# Reading a nanobody interface, swap by swap

The surface this nanobody covers is a mix of strands and helices, with a hydrophobic patch and several aromatic and charged side chains. It belongs to a plasmid stabilization system protein from Methanococcaceae, or possibly one domain of it.

Target sequence: MKKIRVILSPDAFDVYNYLKNNLNYKQNNSLFNAINDKVKILKSNVHYGDAISKRLIPKEYINNYGISNLFRVELPQFWRMLYTITNYGINIIVVILDILDHKKYNKKFGYKTK

Starting nanobody: EVQLLESGGGEVQPGGSLRLSCAASGFTFKGFFMHWYRQAPGKQREWVSTILFTGITLYAESVKGRFTISRDNAKNTLYLQMSSLRAEDTAVYYCARNDLDEPGSKVWGQGTLVTVKP

The predicted pose of the binder on its target:
């Protein structure tokens, strides 16, 4: 049976630790707890997130990470967690590529903001 | 026991070059993202570069074009070739692996000091 492991990209790691180090703000605490809850879910169900159609995957992810799939998980306060699934040996690896607020998410996908 | 041991640090003049090495043991090296971080005196540890298990490389903007990350999976060794060194590159450089159990953590080496003299 393959084991499921979750790792963070450098960008996602920075966001994760920013939140972890600033839990005195309620919004950061709520978001940090939600991220950890979703990571726990992903460790048992890698297809939990919404699959993003291959043609809609931002080219940045393809160019920087060489991915062929992308999933989105909604977080509180209109944040999104973006991840990809890959295999290595007996492991299934979930790579969390980005943890983005609403504005950064729209910019990444090329949506206009109001 | 997972161990990461950096070497190759030292003193260098501005514009000079150094090659850092990180000897890895206690895990299947080729199966992991490997990272370089650095920490200047009085500053927070900052990301420098990452090499994926696919061989794709990523760099912080401050080092692009000057630093090259590489790996030798047969020798379980991570490298950082540094060139065009500047005073702001002075720091302790750390080799790191992602922690598989705690996503907000990394497994760190002891560090190797790089000093760029004025």
């Amino acid at each position: 049976m393959k084991k499921i492991r979750v790792i963070l990209s450098p960008d996602a790691f920075d966001v994760y630790n920013y939140l972890k180090n600033n839990l005195n703000y309620k919004q950061n605490n709520s978001l940090f707890n939600a991220i950890n809850d979703k990571v726990k879910i992903l460790k048992s169900n890698v297809h939990y997130g919404d699959a993003i159609s291959k043609r809609l995957i931002p080219k940045e992810y393809i160019n920087n990470y060489g991915i062929s799939n992308l999933f989105r998980v909604e977080l509180p306060q209109f944040w999104r967690m973006l991840y990809t699934i890959t295999n290595y040996g007996i492991n299934i690896i979930v790579v969390i590529l980005d943890i983005l607020d609403h504005k950064k998410y729209n910019k990444k996908f090329g949506y206009k903001t109001k | 026991e997972v161990q990461l041991l950096e070497s190759g640090g030292g003193e260098v003049q501005p514009g000079g070059s150094l090659r850092l090495s990180c000897a890895a043991s206690g895990f299947t090296f080729k199966g992991f993202f490997m990272h370089w971080y650095r920490q200047a005196p009085g500053k927070q540890r900052e990301w420098v570069s990452t090499i994926l298990f696919t061989g794709i490389t990523l760099y912080a903007e401050s080092v692009k074009g000057r630093f090259t990350i590489s790996r030798d999976n047969a020798k379980n060794t991570l490298y950082l070739q540094m060139s065009s060194l500047r005073a702001e590159d002075t720091a302790v450089y750390y080799c790191a692996r992602n922690d598989l159990d705690e996503p907000g953590s990394k497994v760190w080496g002891q560090g190797t000091l790089v000093t760029v003299k004025p």

Numbering runs sequentially along each chain and follows no antibody scheme. The binder's CDR1 loop meets target Ile7, Tyr88 and Val95, and CDR2 lies against target Asn64 and Tyr65. CDR3 reaches target Arg5, Ile7, Leu8, Phe13 and Asn17.

All structures and outcomes here come from computation, with nothing measured in the laboratory. Each variant is built on the incumbent, the best design so far, and compared with it.

## F33V/L58F/L100Y

What happens when binder Phe33 shrinks while Leu58 and Leu100 turn aromatic? The variant ranks far lower. In the incumbent, Phe33 rests on target Ile7 and Val95, Leu58 on Asn64 and Tyr65, and Leu100 on Arg5. The variant has no reliable pose, and no single swap can be blamed.

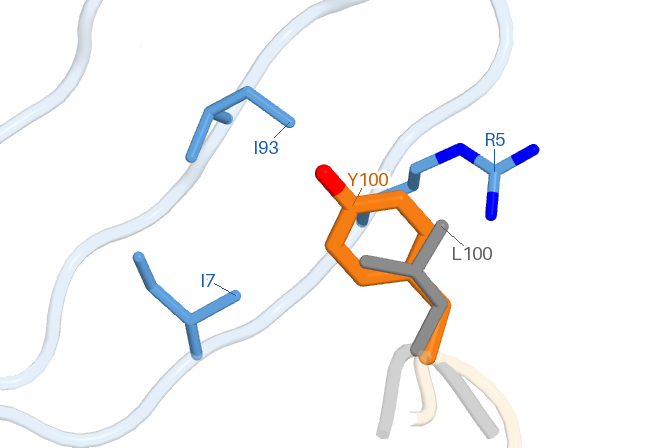
L100Y is shown with the old side chain gray, the new one orange, and target Arg5, Ile7 and Ile93 blue. Throughout, dashed lines are the polar contacts of just the one model drawn; the text follows the consensus of the predictions, so the two can differ.

## N98I/G104F

Does CDR3 gain from hydrophobic residues at 98 and 104? The pair is predicted to be deleterious. Binder Asn98 hydrogen-bonds to the backbone of target Leu8, and the Gly104 backbone to target Asn17. Isoleucine lacks the amide and phenylalanine may constrain the loop, but the new contacts are uncertain.

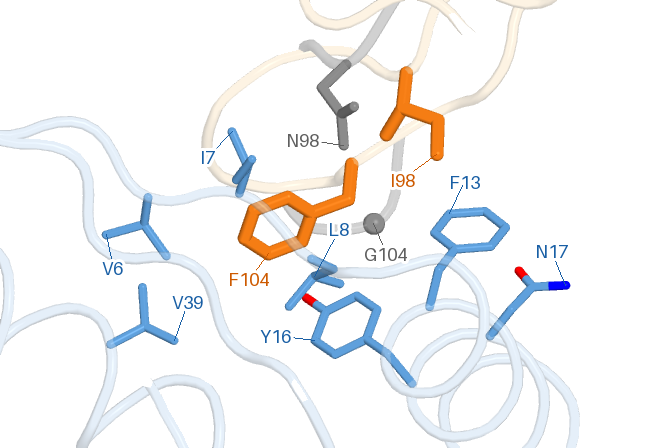
G104F and N98I appear with target Ile7, Leu8, Phe13 and Asn17.

## N98E

How does glutamate fare at binder position 98? This variant is predicted to bind far more weakly, and its placement is uncertain. Unlike asparagine, charged glutamate cannot donate a side-chain hydrogen bond to the target's Leu8 backbone, and it probably suits neighbouring Ile7 poorly.

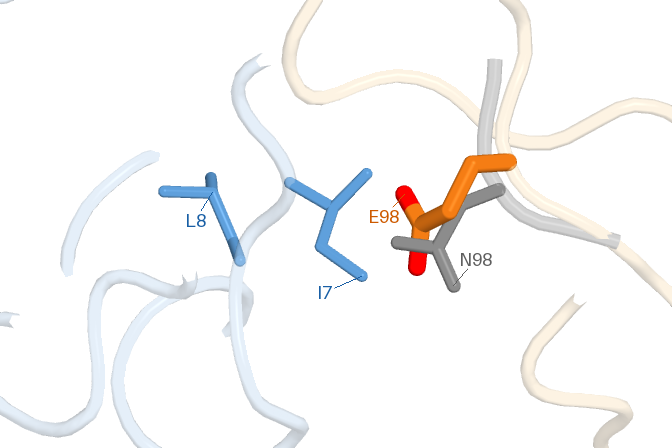
N98E is laid onto the incumbent's pose beside target Ile7 and Leu8.

## G104I

Can binder Gly104 take a branched side chain? Isoleucine ranks far lower. Glycine's small size and flexibility may be what lets this CDR3 backbone reach target Asn17, though there is no dependable model of the variant to confirm it.

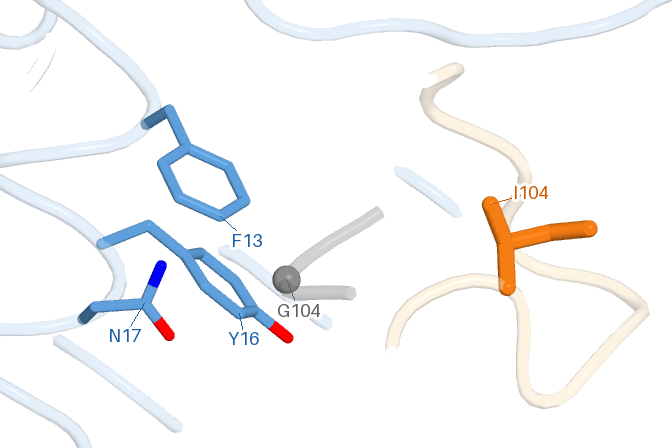
G104I is overlaid on the incumbent's pose with target Phe13, Tyr16 and Asn17.

## G31Y/T50D

What about tyrosine at 31 in CDR1 with aspartate at 50 in CDR2? Weaker binding is predicted. Binder Gly31 only grazes target Tyr88, as Thr50 does target Pro10. With the new pose unresolved, these slight contacts do not explain the loss.

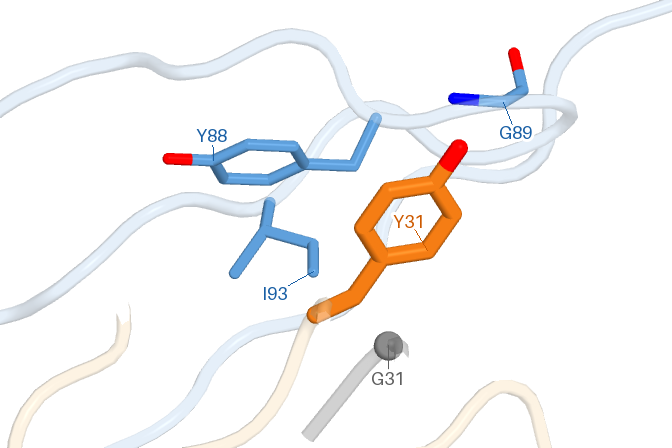
G31Y is drawn with target Tyr88, Gly89 and Ile93.

## L52D/L100V

Can aspartate and valine stand in for binder Leu52 and Leu100? Together they are predicted to be strongly deleterious. The leucines lean on target Tyr65 and Arg5, respectively. Shorter side chains, one of them charged, may give up that packing, although no trustworthy pose emerges.

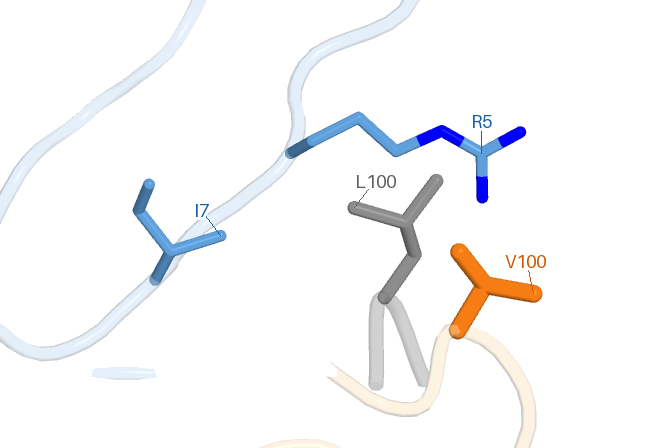
L100V is placed on the incumbent's pose near target Arg5 and Ile7.

## P103Y

What does tyrosine do in place of Pro103 in CDR3? It ranks far below the incumbent. The proline sits against target Leu8, a nonpolar setting that may leave a tyrosine hydroxyl without a partner. The variant cannot be placed well enough to tell.

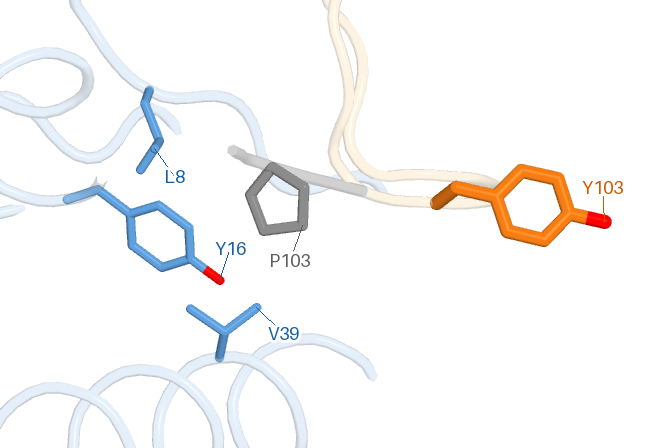
P103Y is superimposed on the incumbent's pose with target Leu8, Tyr16 and Val39.

## F33D/G104P

How does the binder take aspartate at 33 and proline at 104? It is predicted to bind much more weakly, with no clear pose. Charge replaces the ring that covers target Ile7 and Val95, and proline stiffens the backbone that bonds to target Asn17. Either could be costly.

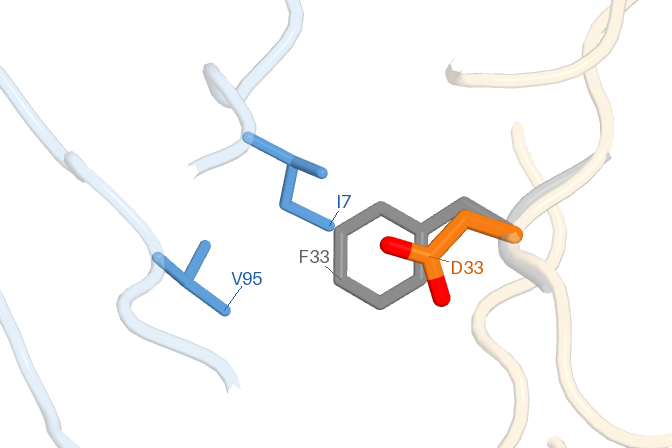
F33D is set on the incumbent's pose beside target Ile7 and Val95.

## K30V/L52F

Do valine at 30 in CDR1 and phenylalanine at 52 in CDR2 make a difference? The pair is predicted to be neutral, so the starting design remains the incumbent. Binder position 30 trades a backbone hydrogen bond to target Tyr88 for packing against it. Phe52 meets target Tyr65, as leucine does.

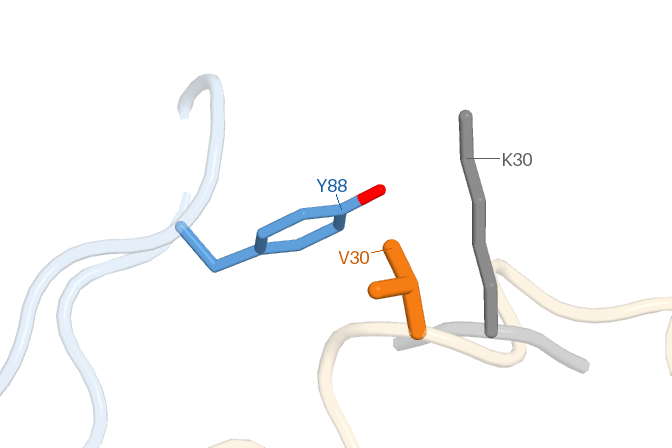
K30V is shown next to target Tyr88.

## K30S/I56R

What follows from serine at binder position 30 and arginine at 56? The variant ranks higher and becomes the incumbent. Ser30 keeps the backbone hydrogen bond to target Tyr88 and adds another bond to it. Where Ile56 merely brushes the target, the longer Arg56 lies along target Tyr65 and Gly66 and hydrogen-bonds to the Asn63 backbone. Either swap, or both, may supply the gain.

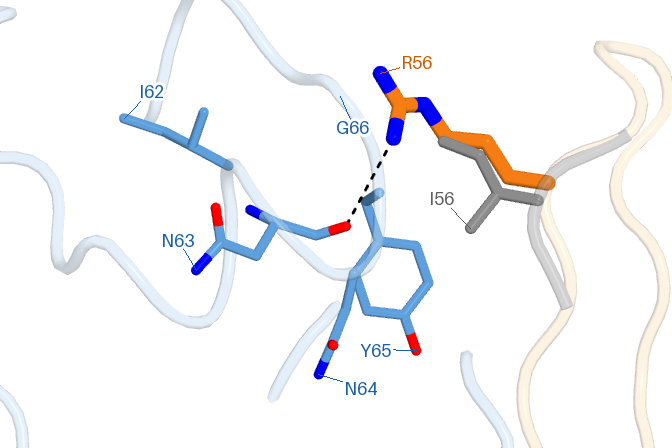
I56R appears with the target stretch from Ile62 to Gly66.

## L58W/N98G

Does it pay to enlarge binder Leu58 and strip Asn98 of its side chain? Much weaker binding is predicted. Tryptophan may crowd target Asn64 and Tyr65, where leucine fits, while glycine probably forfeits the packing against target Ile7. No convincing pose separates these possibilities.

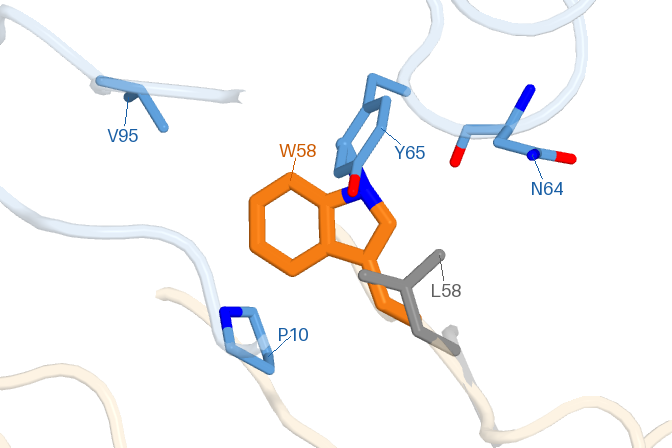
L58W is drawn with target Pro10, Asn64, Tyr65 and Val95.

## F53M/P103M

How do methionines serve at binder positions 53 and 103? The variant ranks lower. Met103 adds target Val6 and Val39 to proline's contacts with Leu8 and Tyr16. However, Met53 loses phenylalanine's hold on target Thr86 and Tyr88, and binder Arg56 slips off target Tyr65. The CDR2 losses plausibly outweigh the wider CDR3 contact.

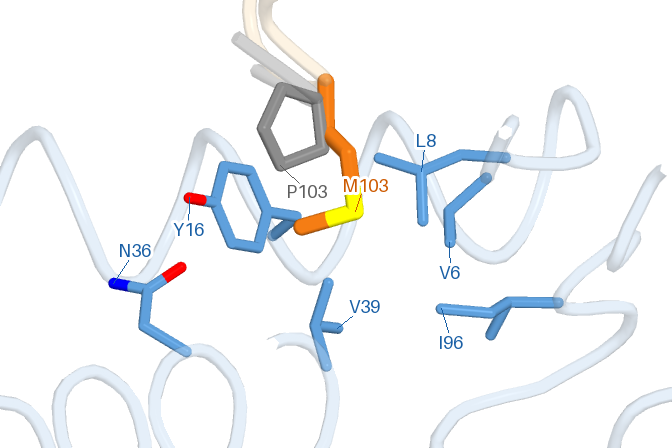
P103M is shown among target Val6, Leu8, Tyr16 and Val39.

## R56A/L100R/G104P

What if the binder carries alanine at 56, arginine at 100 and proline at 104? The combination is predicted to be highly deleterious. Alanine cannot make arginine's bond to target Asn63, Arg100 brings like charge toward target Arg5, and proline may disturb the bond to target Asn17. These are inferences, since the pose is unsettled.

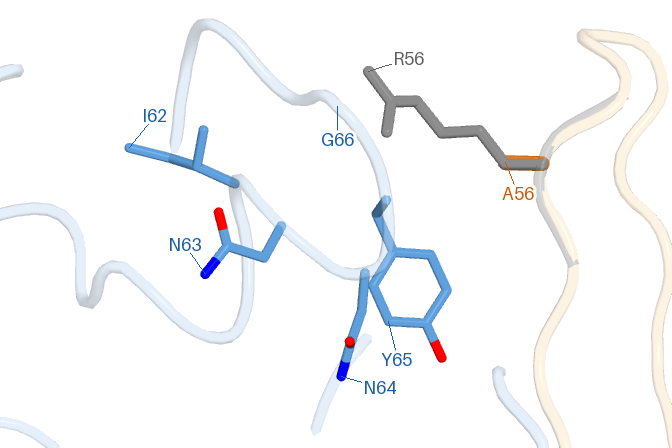
R56A is laid onto the incumbent's pose by target Ile62 through Gly66.

## K106L

Does trading Lys106 in CDR3 for leucine matter? The ranking is essentially unchanged, and the incumbent stays. Both side chains rest against target Phe13, suggesting that this contact uses lysine's hydrocarbon stem more than its charge.

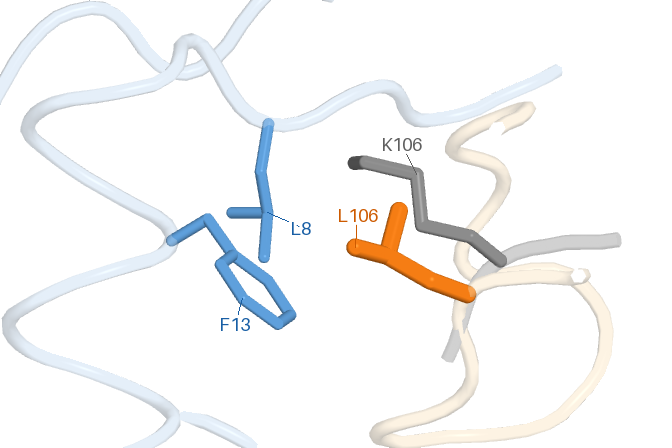
K106L appears with target Leu8 and Phe13.

## R56L/L58M

How does CDR2 respond to leucine at 56 and methionine at 58? The variant is predicted to bind more weakly. Both residues still touch target Tyr65, but position 56 loses its bond to target Asn63 and its contact with Gly66, while 58 loses target Asn64. Covering the tyrosine's neighbours seems to matter too.

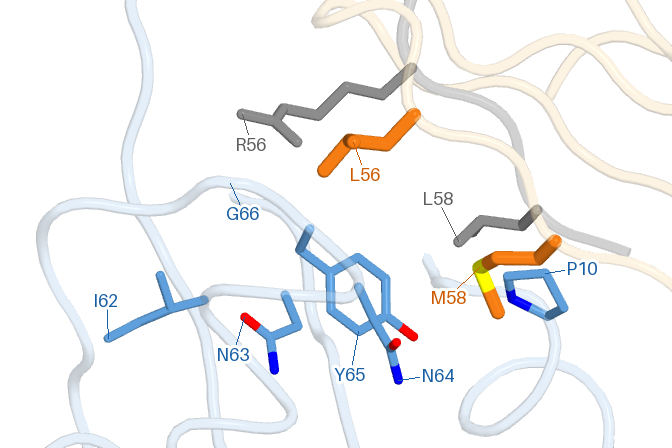
R56L and L58M are shown with target Pro10 and Ile62 through Gly66.

## D101E/P103F/K106L

What comes of glutamate at 101, phenylalanine at 103 and leucine at 106 in CDR3? The trio is predicted to be beneficial, and all three are carried forward. In the incumbent, Asp101 only skims target Lys43, whereas Glu101 forms a salt bridge with target Arg5. Phe103 keeps target Leu8 and Tyr16 and adds Val6, Val39 and Ile96. Leu106 stays on target Phe13, but binder Gly104 loses its bond to Asn17.

Since K106L alone is neutral, the other two swaps are likelier sources of the gain. The contrast with P103Y hints that this nonpolar site accepts a ring but disfavors its hydroxyl, although the backgrounds differ.

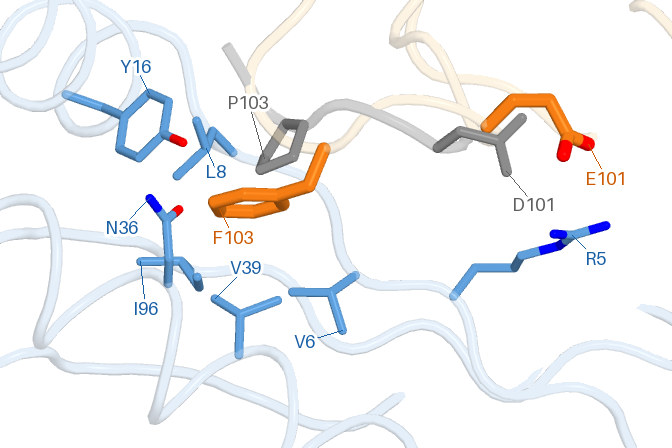
P103F and D101E are drawn with target Arg5, Val6, Leu8, Tyr16, Val39 and Ile96.

## F33W

Is there room for tryptophan at 33 in CDR1? This variant is predicted to bind far more tightly and becomes the incumbent. Trp33 retains target Ile7 and Val95 and also reaches Ser9 and Tyr65, so the larger ring probably fills the space between them better. Elsewhere, binder Glu102 gains a salt bridge with target Lys20 and Gly104 regains its bond to Asn17, while Glu101 loses its bridge to Arg5.

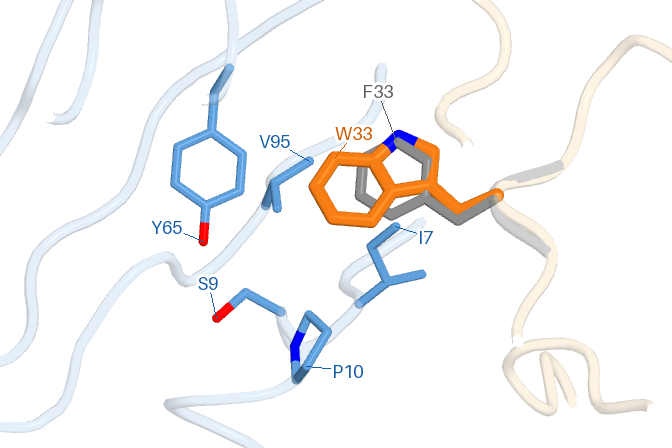
F33W is shown with target Ile7, Ser9, Pro10, Tyr65 and Val95.

## K30S/F33W/I56R/D101E/P103F/K106L together

The best design overall carries these six swaps, ranks far higher than the start and has a confidently modelled interface.

Final nanobody: EVQLLESGGGEVQPGGSLRLSCAASGFTFSGFWMHWYRQAPGKQREWVSTILFTGRTLYAESVKGRFTISRDNAKNTLYLQMSSLRAEDTAVYYCARNDLEEFGSLVWGQGTLVTVKP

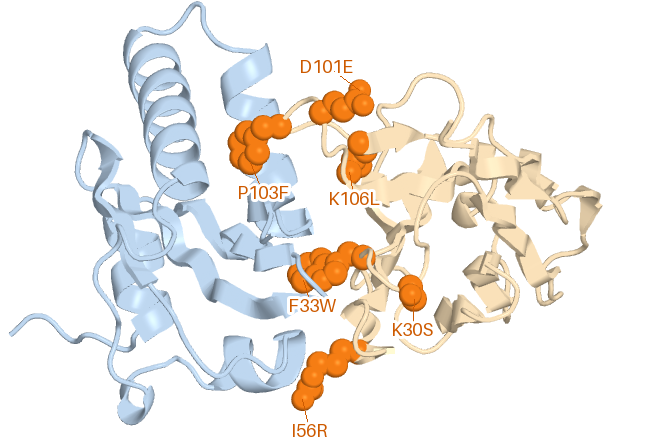
The whole complex shows the target in pale blue, the binder in pale orange and the side chains that differ from the start as orange spheres.

So what does this target want from a binder? The predictions favor large aromatic side chains on its hydrophobic surface: most clearly tryptophan at binder position 33, and probably phenylalanine at 103. Around them, they favor hydrogen bonding from Ser30 to target Tyr88, from Arg56 to the target's Asn63 backbone and from Asn98 to its Leu8 backbone. Binder Phe53, Leu58 and Leu100 appear worth keeping for their packing, though they are only changed alongside other swaps. Position 106 accepts lysine or leucine, and 52 seems to accept leucine or phenylalanine.

The predictions argue most directly against glutamate at 98, tyrosine at 103 and isoleucine at 104, and every variant that replaces Gly104 ranks lower. Less directly, they discourage a small or charged residue at 33, an acid at 52 and a nonpolar residue at 56.